# Recognition of the flagellar chaperone FliS by a helical minibinder

The starting design was an 89-residue minibinder directed at FliS, a flagellar secretion chaperone from Spirochaetota.

Target sequence: MSDNKQAQSYLEMKVKTASPIQLVLMLYDKAIVCLSTAIELLNKKSLKFDAINNNVIRAQDIVSELMLSLDFDQGGQIAQNLFAIYDYCMQQMIDGNIKKDPEMLKVVLNILTDLRAAWAEVEKKNSSMKPANSNNSDGSSINFKV

Starting binder sequence: MSEAEEKARMFQLEPLAAAIFLPKQIKKMPPDVRRKGYKKLAEDLEGFIEIIKSRDVSSEIGKEQREEAIDQAEEIIDEIEDKLEELDQ

Predicted structure:
Amino acid sequence: MSDNKQAQSYLEMKVKTASPIQLVLMLYDKAIVCLSTAIELLNKKSLKFDAINNNVIRAQDIVSELMLSLDFDQGGQIAQNLFAIYDYCMQQMIDGNIKKDPEMLKVVLNILTDLRAAWAEVEKKNSSMKPANSNNSDGSSINFKV
Amino acid sequence: MSEAEEKARMFQLEPLAAAIFLPKQIKKMPPDVRRKGYKKLAEDLEGFIEIIKSRDVSSEIGKEQREEAIDQAEEIIDEIEDKLEELDQ
């Protein structure tokens, strides 16, 4: 059976229907999983250096995309501060991968986990946006748009 | 990263996430640095509010997204001001 095809079809549907914030959360989750995997392999003294390297590079690619997506005209100084945080994360991942130092990768993992939690707070507040007279208490299915 | 993911960031809400994250980092600093950090963050968030208020937004969905972003930014500013008051104890 095509279990891999079903999983890939499900992921494609989620991306096409995800809100902007949910897409960011998915990027954070992927980067966190990649870093966690690399750290776990390093802590076990694994000799799977290709797997360690590929996971760190994947996390670097995701953080690079987050950096490129920043809008400095709209975000002003706060966007610049966030860029500096991502740049620090990139430096720690590059150096940590070269040195095979899981503690440098863990610093990045902790930062991304805290940022993910902050984004989840933003998502919760956005999901409370509803038409003025809408009641969500009982029996009524309300389609959330936006 | 896909083109669809980039387009899904139509209203850049990264400043809100950063404004929730940054106080955790500022809290680790000495009190004088904490005060300056909180005050600067509140000022930067006020600047963000002014920027998005000045955007030309014609769609009802975009107007609602802007209003929600402003409401969240104002809540975060209030929380930062509470932290400043705690430092003044």
């Amino acid at each position: 059976m095509s279990d891999n095809k079903q999983a890939q079809s499900y992921l494609e549907m989620k991306v096409k229907t995800a809100s902007p914030i949910q897409l960011v959360l998915m990027l954070y989750d992927k980067a966190i999983v990649c870093l966690s995997t690399a750290i776990e392999l390093l802590n076990k003294k694994s000799l799977k250096f290709d797997a360690i390297n590929n996971n760190v590079i994947r996390a670097q690619d995701i953080v690079s995309e987050l950096m490129l997506s920043l809008d400095f005209d709209q975000g002003g100084q706060i966007a610049q501060n966030l860029f500096a945080i991502y740049d620090y994360c990139m430096q720690q991942m590059i150096d940590g991968n070269i040195k095979k130092d899981p503690e440098m990768l863990k610093v990045v993992l902790n930062i991304l986990t805290d940022l993910r939690a902050a984004w989840a707070e933003v998502e919760k507040k956005n999901s409370s946006m509803k038409p003025a007279n809408s009641n969500n208490s009982d029996g009524s299915s309300i389609n959330f748009k936006v | 990263m896909s083109e669809a993911e980039e387009k899904a960031r139509m209203f850049q809400l990264e400043p809100l996430a950063a404004a929730i994250f940054l106080p955790k980092q500022i809290k680790k600093m000495p009190p004088d640095v904490r005060r300056k950090g909180y005050k600067k963050l509140a000022e930067d968030l006020e600047g963000f509010i002014e920027i998005i208020k000045s955007r030309d937004v014609s769609s009802e969905i975009g107007k609602e997204q802007r209003e929600e972003a402003i409401d969240q930014a104002e809540e975060i500013i209030d929380e930062i001001e509470d932290k400043l008051e705690e430092l003044d104890q």

Three binder helices met a largely helical site. Helix 1 laid Leu13, Ala17, Ala18 and Phe21 against a surface that included the target's Ile21, Leu82, Ile85, Leu115 and Trp119. Helix 2 covered the target's Gln74, Gln77 and Ile78, while helix 3 ran beside its Val122, Lys125, Asn126 and Met129.

All structures and binding effects described here were computed, not measured. Each variant was made from, and compared with, the best design up to that point, called the reference.

## 1. L13F

With L13F installed, the binder was predicted to be far inferior. Leu13 of helix 1 had rested against the target's Ile21 and Trp119, and the variant could not be placed reliably on FliS. Hydrophobicity alone was evidently insufficient: a rigid ring may not fit where a branched leucine did.

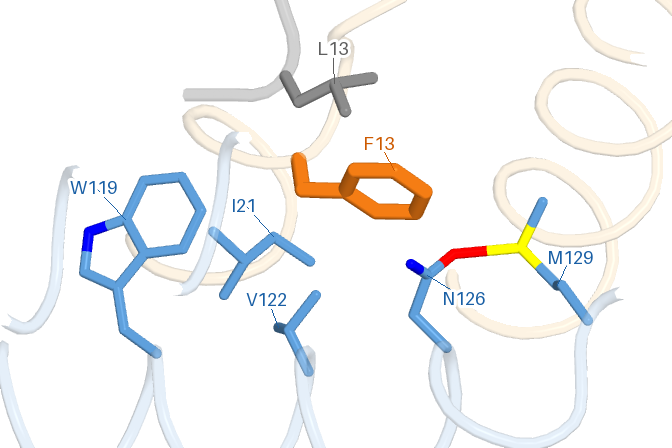
The L13F site near Ile21 and Trp119, with the old side chain gray, the new one orange and target residues blue. Dashes in these pictures mark polar contacts in a single prediction; some don't hold up in repeat predictions, and the text doesn't count them.

## 2. I20F and D44N

When I20F and D44N were introduced, predicted binding was greatly weakened. Ile20 of helix 1 had touched the target's Ala118 and Glu121, and Asp44 of helix 2 its Gln77 and Ile78. No dependable binding mode remained. The added bulk, the lost charge or both could have been responsible.

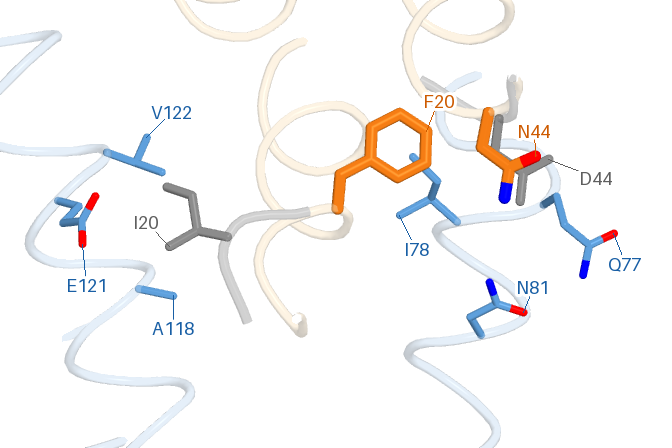
I20F and D44N laid onto the earlier pose, near the target's Ala118, Glu121, Gln77 and Ile78.

## 3. A8L and K40Q

The pairing of A8L with K40Q was a predicted setback. Leu8 of helix 1 only grazed the target's Gln74, and Gln40 of helix 2 lost the lysine's faint contact with Gln77. The binder shifted, reaching the target's Pro20, Ile111 and Asn126 through other residues, but Leu13 left Trp119, Glu14 left Leu82 and Gln12 no longer lay against Gln74. Neither change could be blamed individually.

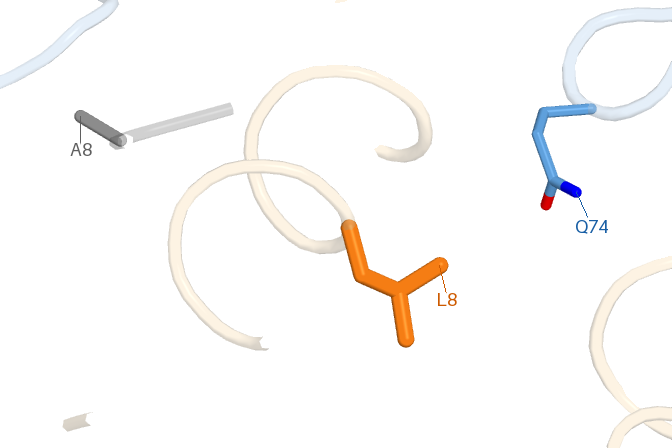
A8L near the target's Gln74, with the old binder laid onto the new pose.

## 4. Q72I

The computed outcome of Q72I was a gain in binding. Gln72 of helix 3 had hydrogen-bonded to the backbone of the target's Val122. Isoleucine gave up that bond, kept contact with Lys125 and added Asn126 and Met129, whose nonpolar parts plausibly suited it.

The binder also moved, so that its Arg9 hydrogen-bonded to the target's Asn126, its Ile20 met Lys125 and its Phe21 reached Ile111. Some of the benefit may have come from this reseating. The variant became the reference.

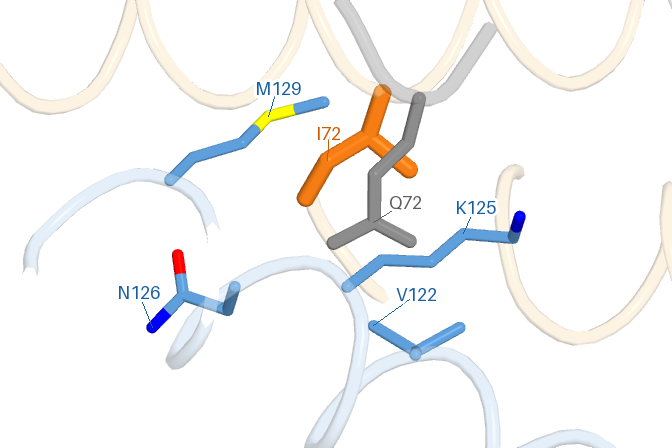
Q72I beside the target's Val122, Lys125, Asn126 and Met129.

## 5. D44H

Were the binder to take on D44H, the expected result would be a loss of binding. Histidine touched the target's Gln77 and Ile78 just as aspartate had, although the binder's Phe48 parted from the target's Gly75. The ring may have nudged helix 2, or the negative charge may have mattered; the contacts did not settle this.

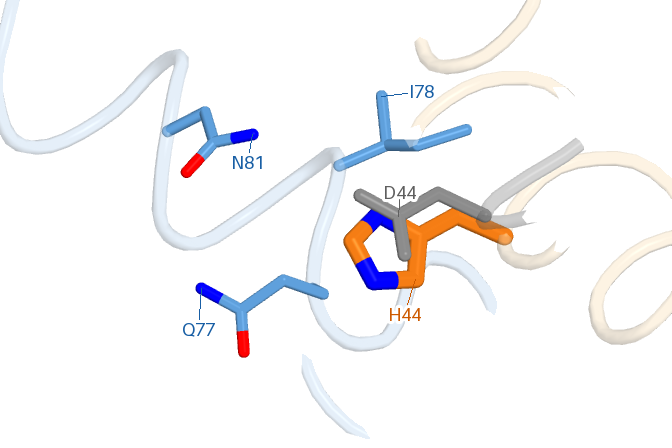
D44H near the target's Gln77, Ile78 and Asn81.

## 6. A17I and F21H

With A17I and F21H installed, the binder was predicted to be much poorer, and its position on FliS became uncertain. In helix 1, Ala17 had sat against the target's Trp119, and Phe21 among its Ile85, Ile111, Asp114 and Leu115. Isoleucine could have crowded the first site, and polar histidine could have mismatched the mostly nonpolar second, but the effects were not separated.

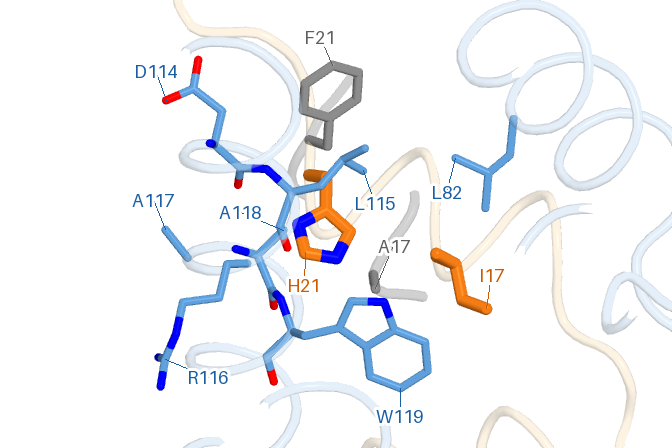
A17I and F21H laid onto the earlier pose, near the target's Asp114, Leu115, Ala118 and Trp119.

## 7. L45W

When L45W was introduced, modelled binding was severely weakened. Leu45 of helix 2 had made an aliphatic contact with the target's Ile78, and no credible complex emerged with tryptophan. The much larger indole probably lacked room.

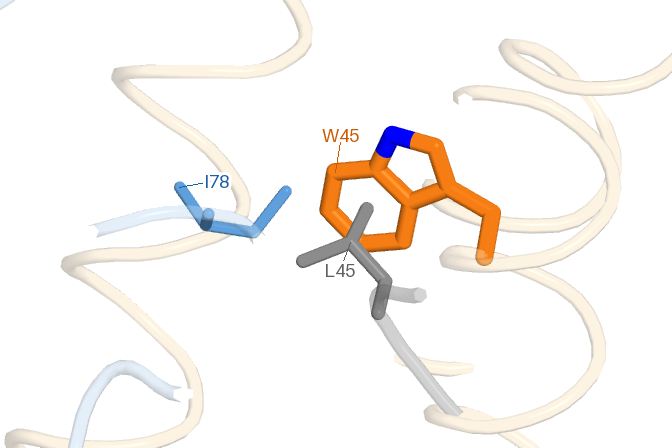
L45W beside the target's Ile78.

## 8. L41F

L41F was likely a major setback for predicted binding, leaving the binder without a trustworthy placement. Leu41 of helix 2 had made no consistent contact with FliS, so lost contacts offered no explanation. The ring may have disturbed the packing of the binder's own helices.

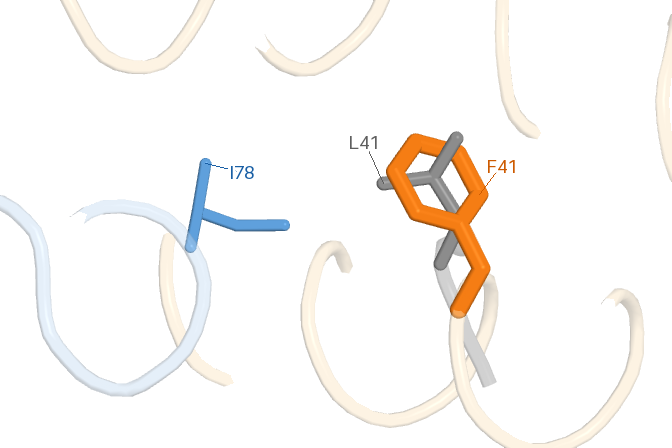
L41F and the target's Ile78.

## 9. A8L and R9Y

The predicted outcome of A8L with R9Y was no real change in binding. In helix 1, Leu8 skimmed the target's Gln74 as alanine had, and Tyr9 preserved the arginine's hydrogen bond to Asn126. The binder's Phe11 gained contact with Gln74 while its Phe48 lost it. These looked like even exchanges, and the reference stood.

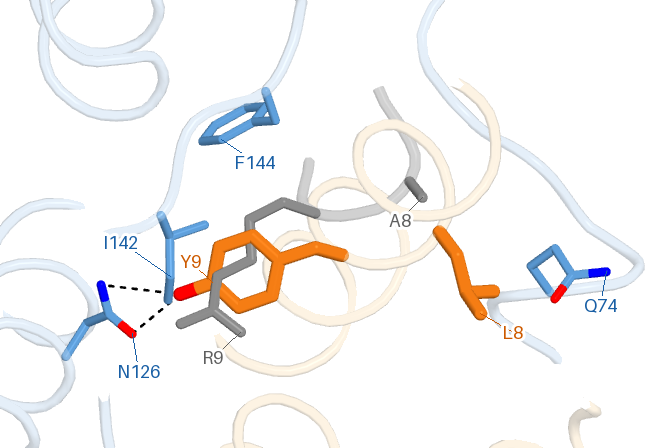
A8L and R9Y near the target's Gln74 and Asn126.

## 10. R9S

Were the binder to adopt R9S, little change in binding would be expected. The short serine lost the hydrogen bond to the target's Asn126, and the binder's Leu13 slipped off the target's Val122. The bond apparently contributed little, as is common where water competes for polar groups.

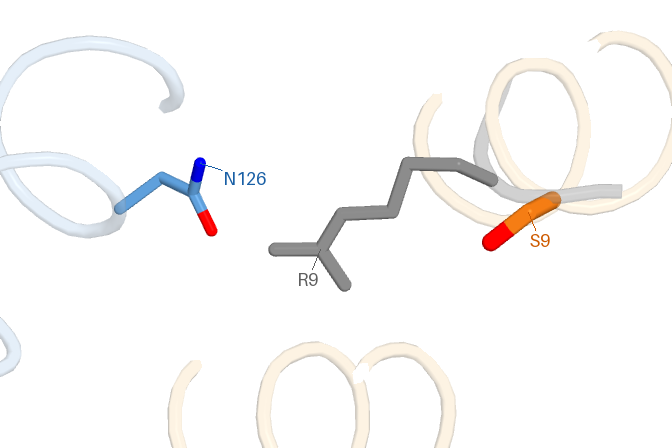
R9S and the target's Asn126.

## 11. F21M

With F21M installed, the binder was computed to be far inferior and could not be positioned with confidence. Methionine retained nonpolar character but lacked the broad face that Phe21 had presented to the target's Ile85, Ile111, Asp114 and Leu115. This pocket seemed to select for shape as well as hydrophobicity.

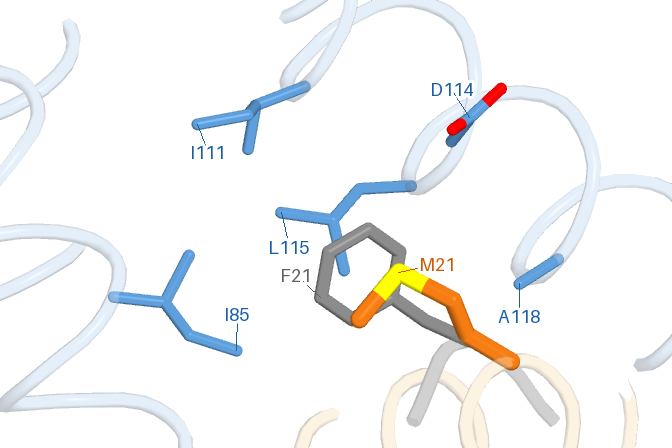
F21M among the target's Ile85, Ile111, Asp114 and Leu115.

## 12. M10L and E68D

When M10L and E68D were introduced, predicted binding improved. Met10 of helix 1 had touched only the target's Val24, whereas leucine also engaged Pro20 and Trp119, a nonpolar patch suited to a branched side chain. In helix 3, shortening Glu68 to aspartate exchanged contact with the target's Lys130 for Met129. The leucine offered an attractive explanation, but neither change was tested alone. Both entered the reference.

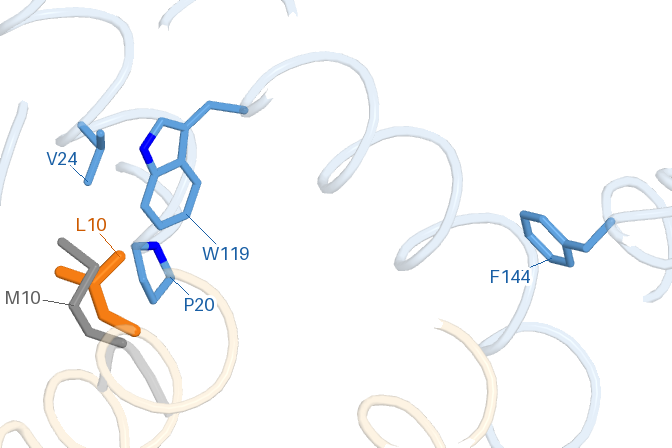
M10L beside the target's Pro20, Val24 and Trp119.

## 13. F21V

F21V was a large predicted setback. Valine still touched the target's Asp114 and Leu115 but fell short of Ile85 and Ile111. The binder's Ala17 gained the target's Ala118, while its Lys24 lost Asp114. Together with the methionine result, this suggested that the pocket needed a large, flat, nonpolar side chain.

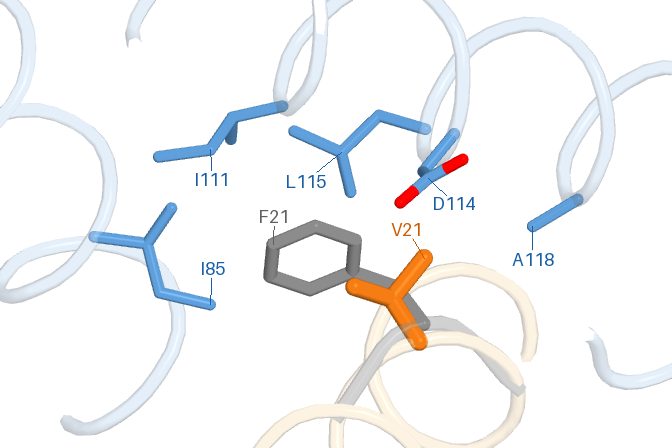
F21V among the target's Ile85, Ile111, Asp114 and Leu115.

## 14. F11N

The modelled outcome of F11N was a gain in binding. Phe11 of helix 1 had leaned against Asp71 in a target loop. Asparagine maintained the contact and added a hydrogen bond. An amide that can donate to an aspartate was probably a better neighbour than a nonpolar ring. The change was carried into the reference.

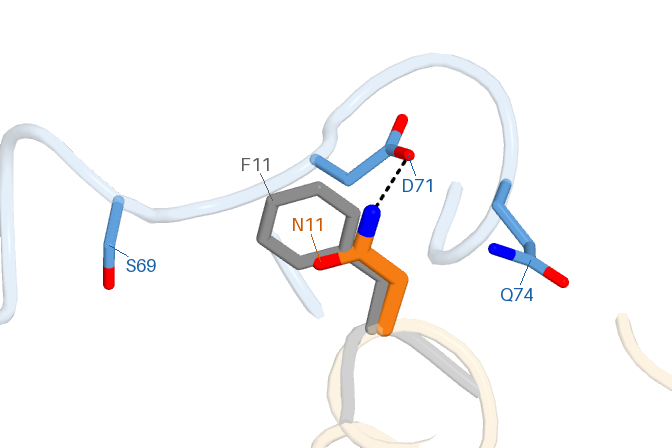
F11N near the target's Ser69, Asp71 and Gln74.

## 15. P15T

Were P15T made, predicted binding would stay about the same. Threonine, like proline at this helix 1 position, touched the target's Gly75 and Ile78. The binder's Leu22 and Leu41 picked up the target's Asn81 and Ile78, respectively, without evident benefit. Another compact residue could apparently stand in for proline, but the reference was retained.

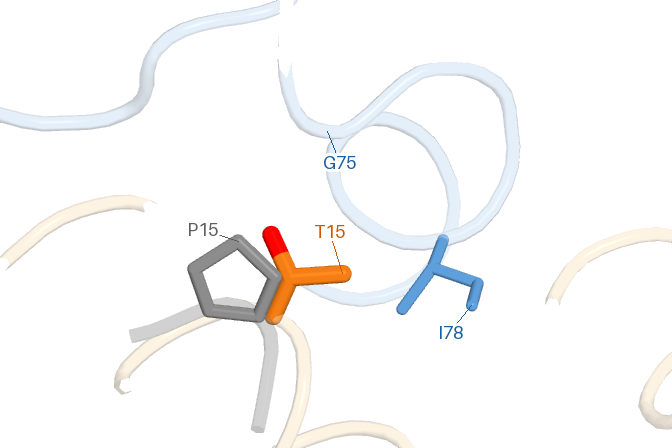
P15T against the target's Gly75 and Ile78.

## 16. P15R

With P15R installed, the binder was expected to be inferior. Arginine still touched the target's Ile78 and hydrogen-bonded to the backbone of its Asp71 and Gly75, and the binder's Leu22 and Leu41 made the same gains as with threonine. However, the binder's Phe48 and Ile52 lost the target's Gln74, and its Ile72 lost Asn126. Accommodating the long side chain seemingly cost more in packing than the bonds repaid.

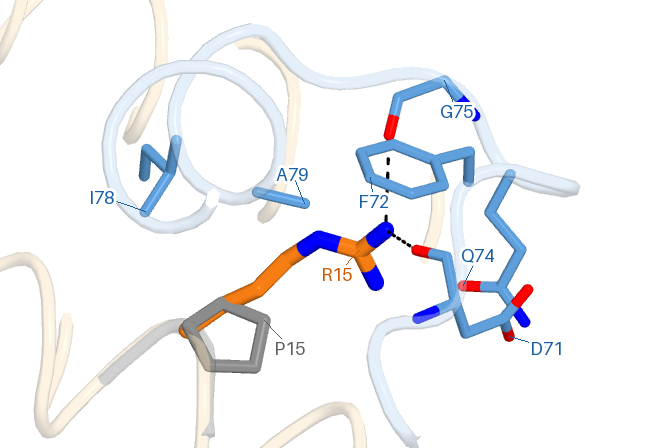
P15R near the target's Asp71, Gln74, Gly75 and Ile78.

## 17. A8R

When A8R was introduced, computed binding was left essentially unchanged. Arginine, like alanine and leucine before it, only brushed the target's Gln74. This helix 1 position appeared too peripheral for size or charge to matter much.

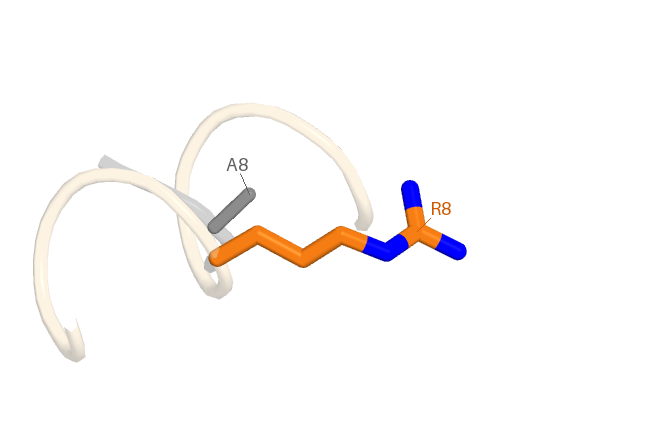
A8R, with no target residue close enough to be drawn.

## 18. E64D

E64D was likely a wash, according to the prediction. Glu64 of helix 3 had made a glancing contact with Asn133 in a target loop. The shorter aspartate kept the charge and lost the contact, which had presumably been worth little.

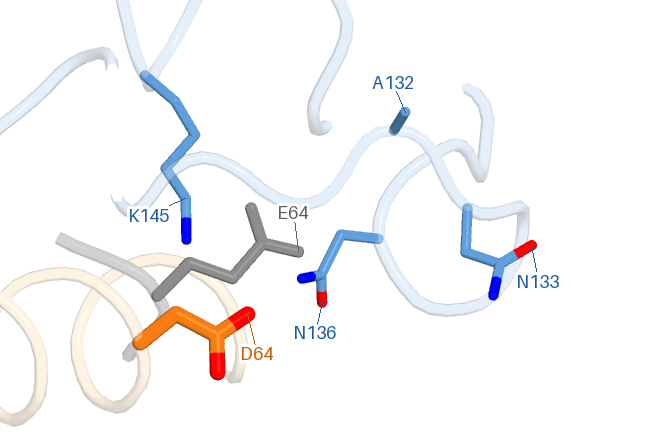
E64D near the target's Ala132 and Asn133.

## 19. D44E

The expected outcome of D44E was no real change in binding. Glutamate kept the contacts with the target's Gln77 and Ile78 and added a hydrogen bond to Asn81, without clear advantage. Its tolerance, against the loss with histidine, was consistent with a preference for an acid here, though side-chain shape could also explain it. The change was not retained.

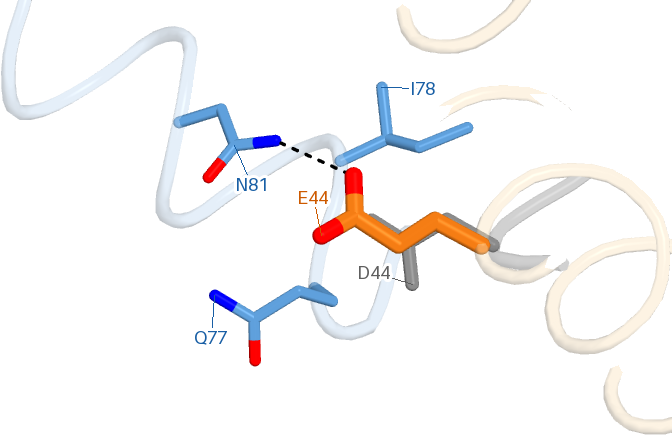
D44E near the target's Gln77, Ile78 and Asn81.

## The final design and the preferences of FliS

The best design was variant 14, which carried M10L, F11N, E68D and Q72I. Its interface was modelled with confidence, and its predicted binding was far better than that of the start.

Final binder sequence: MSEAEEKARLNQLEPLAAAIFLPKQIKKMPPDVRRKGYKKLAEDLEGFIEIIKSRDVSSEIGKEQREDAIDIAEEIIDEIEDKLEELDQ

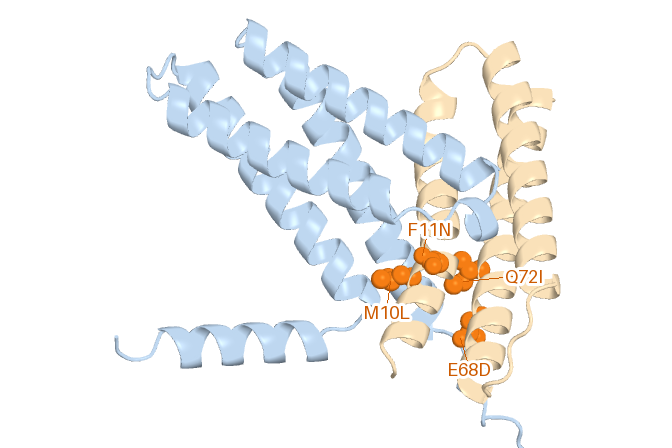
The final complex, with the target pale blue, the binder pale orange and side chains that differ from the start as orange spheres.

The predictions favored a closely fitted nonpolar core: binder Phe21 reaching the target's Ile85, Ile111 and Leu115, Leu13 against Ile21 and Trp119, and Leu45 against Ile78. Binder Ala17 and Ile20 also lay in this core, although their replacements were tested only in pairs. Around it, binder Phe48, Ile51 and Ile52 covered the target's Gln74, and Glu75 and Glu79 formed salt bridges with Lys125, though Glu79 also lay near the like-charged Glu121.

At the margins, the predictions favored isoleucine at binder position 72 beside the target's Met129, asparagine at 11 to hydrogen-bond with the target's Asp71, and leucine at 10 together with aspartate at 68. Position 15 suited a compact residue and position 44 either acid, while 8, 9 and 64 offered some latitude.

They disfavored aromatic replacements for the binder's leucines at 13, 41 and 45, smaller or more flexible substitutes for Phe21, histidine at 44, and arginine at 15, where new hydrogen bonds came at the expense of existing packing.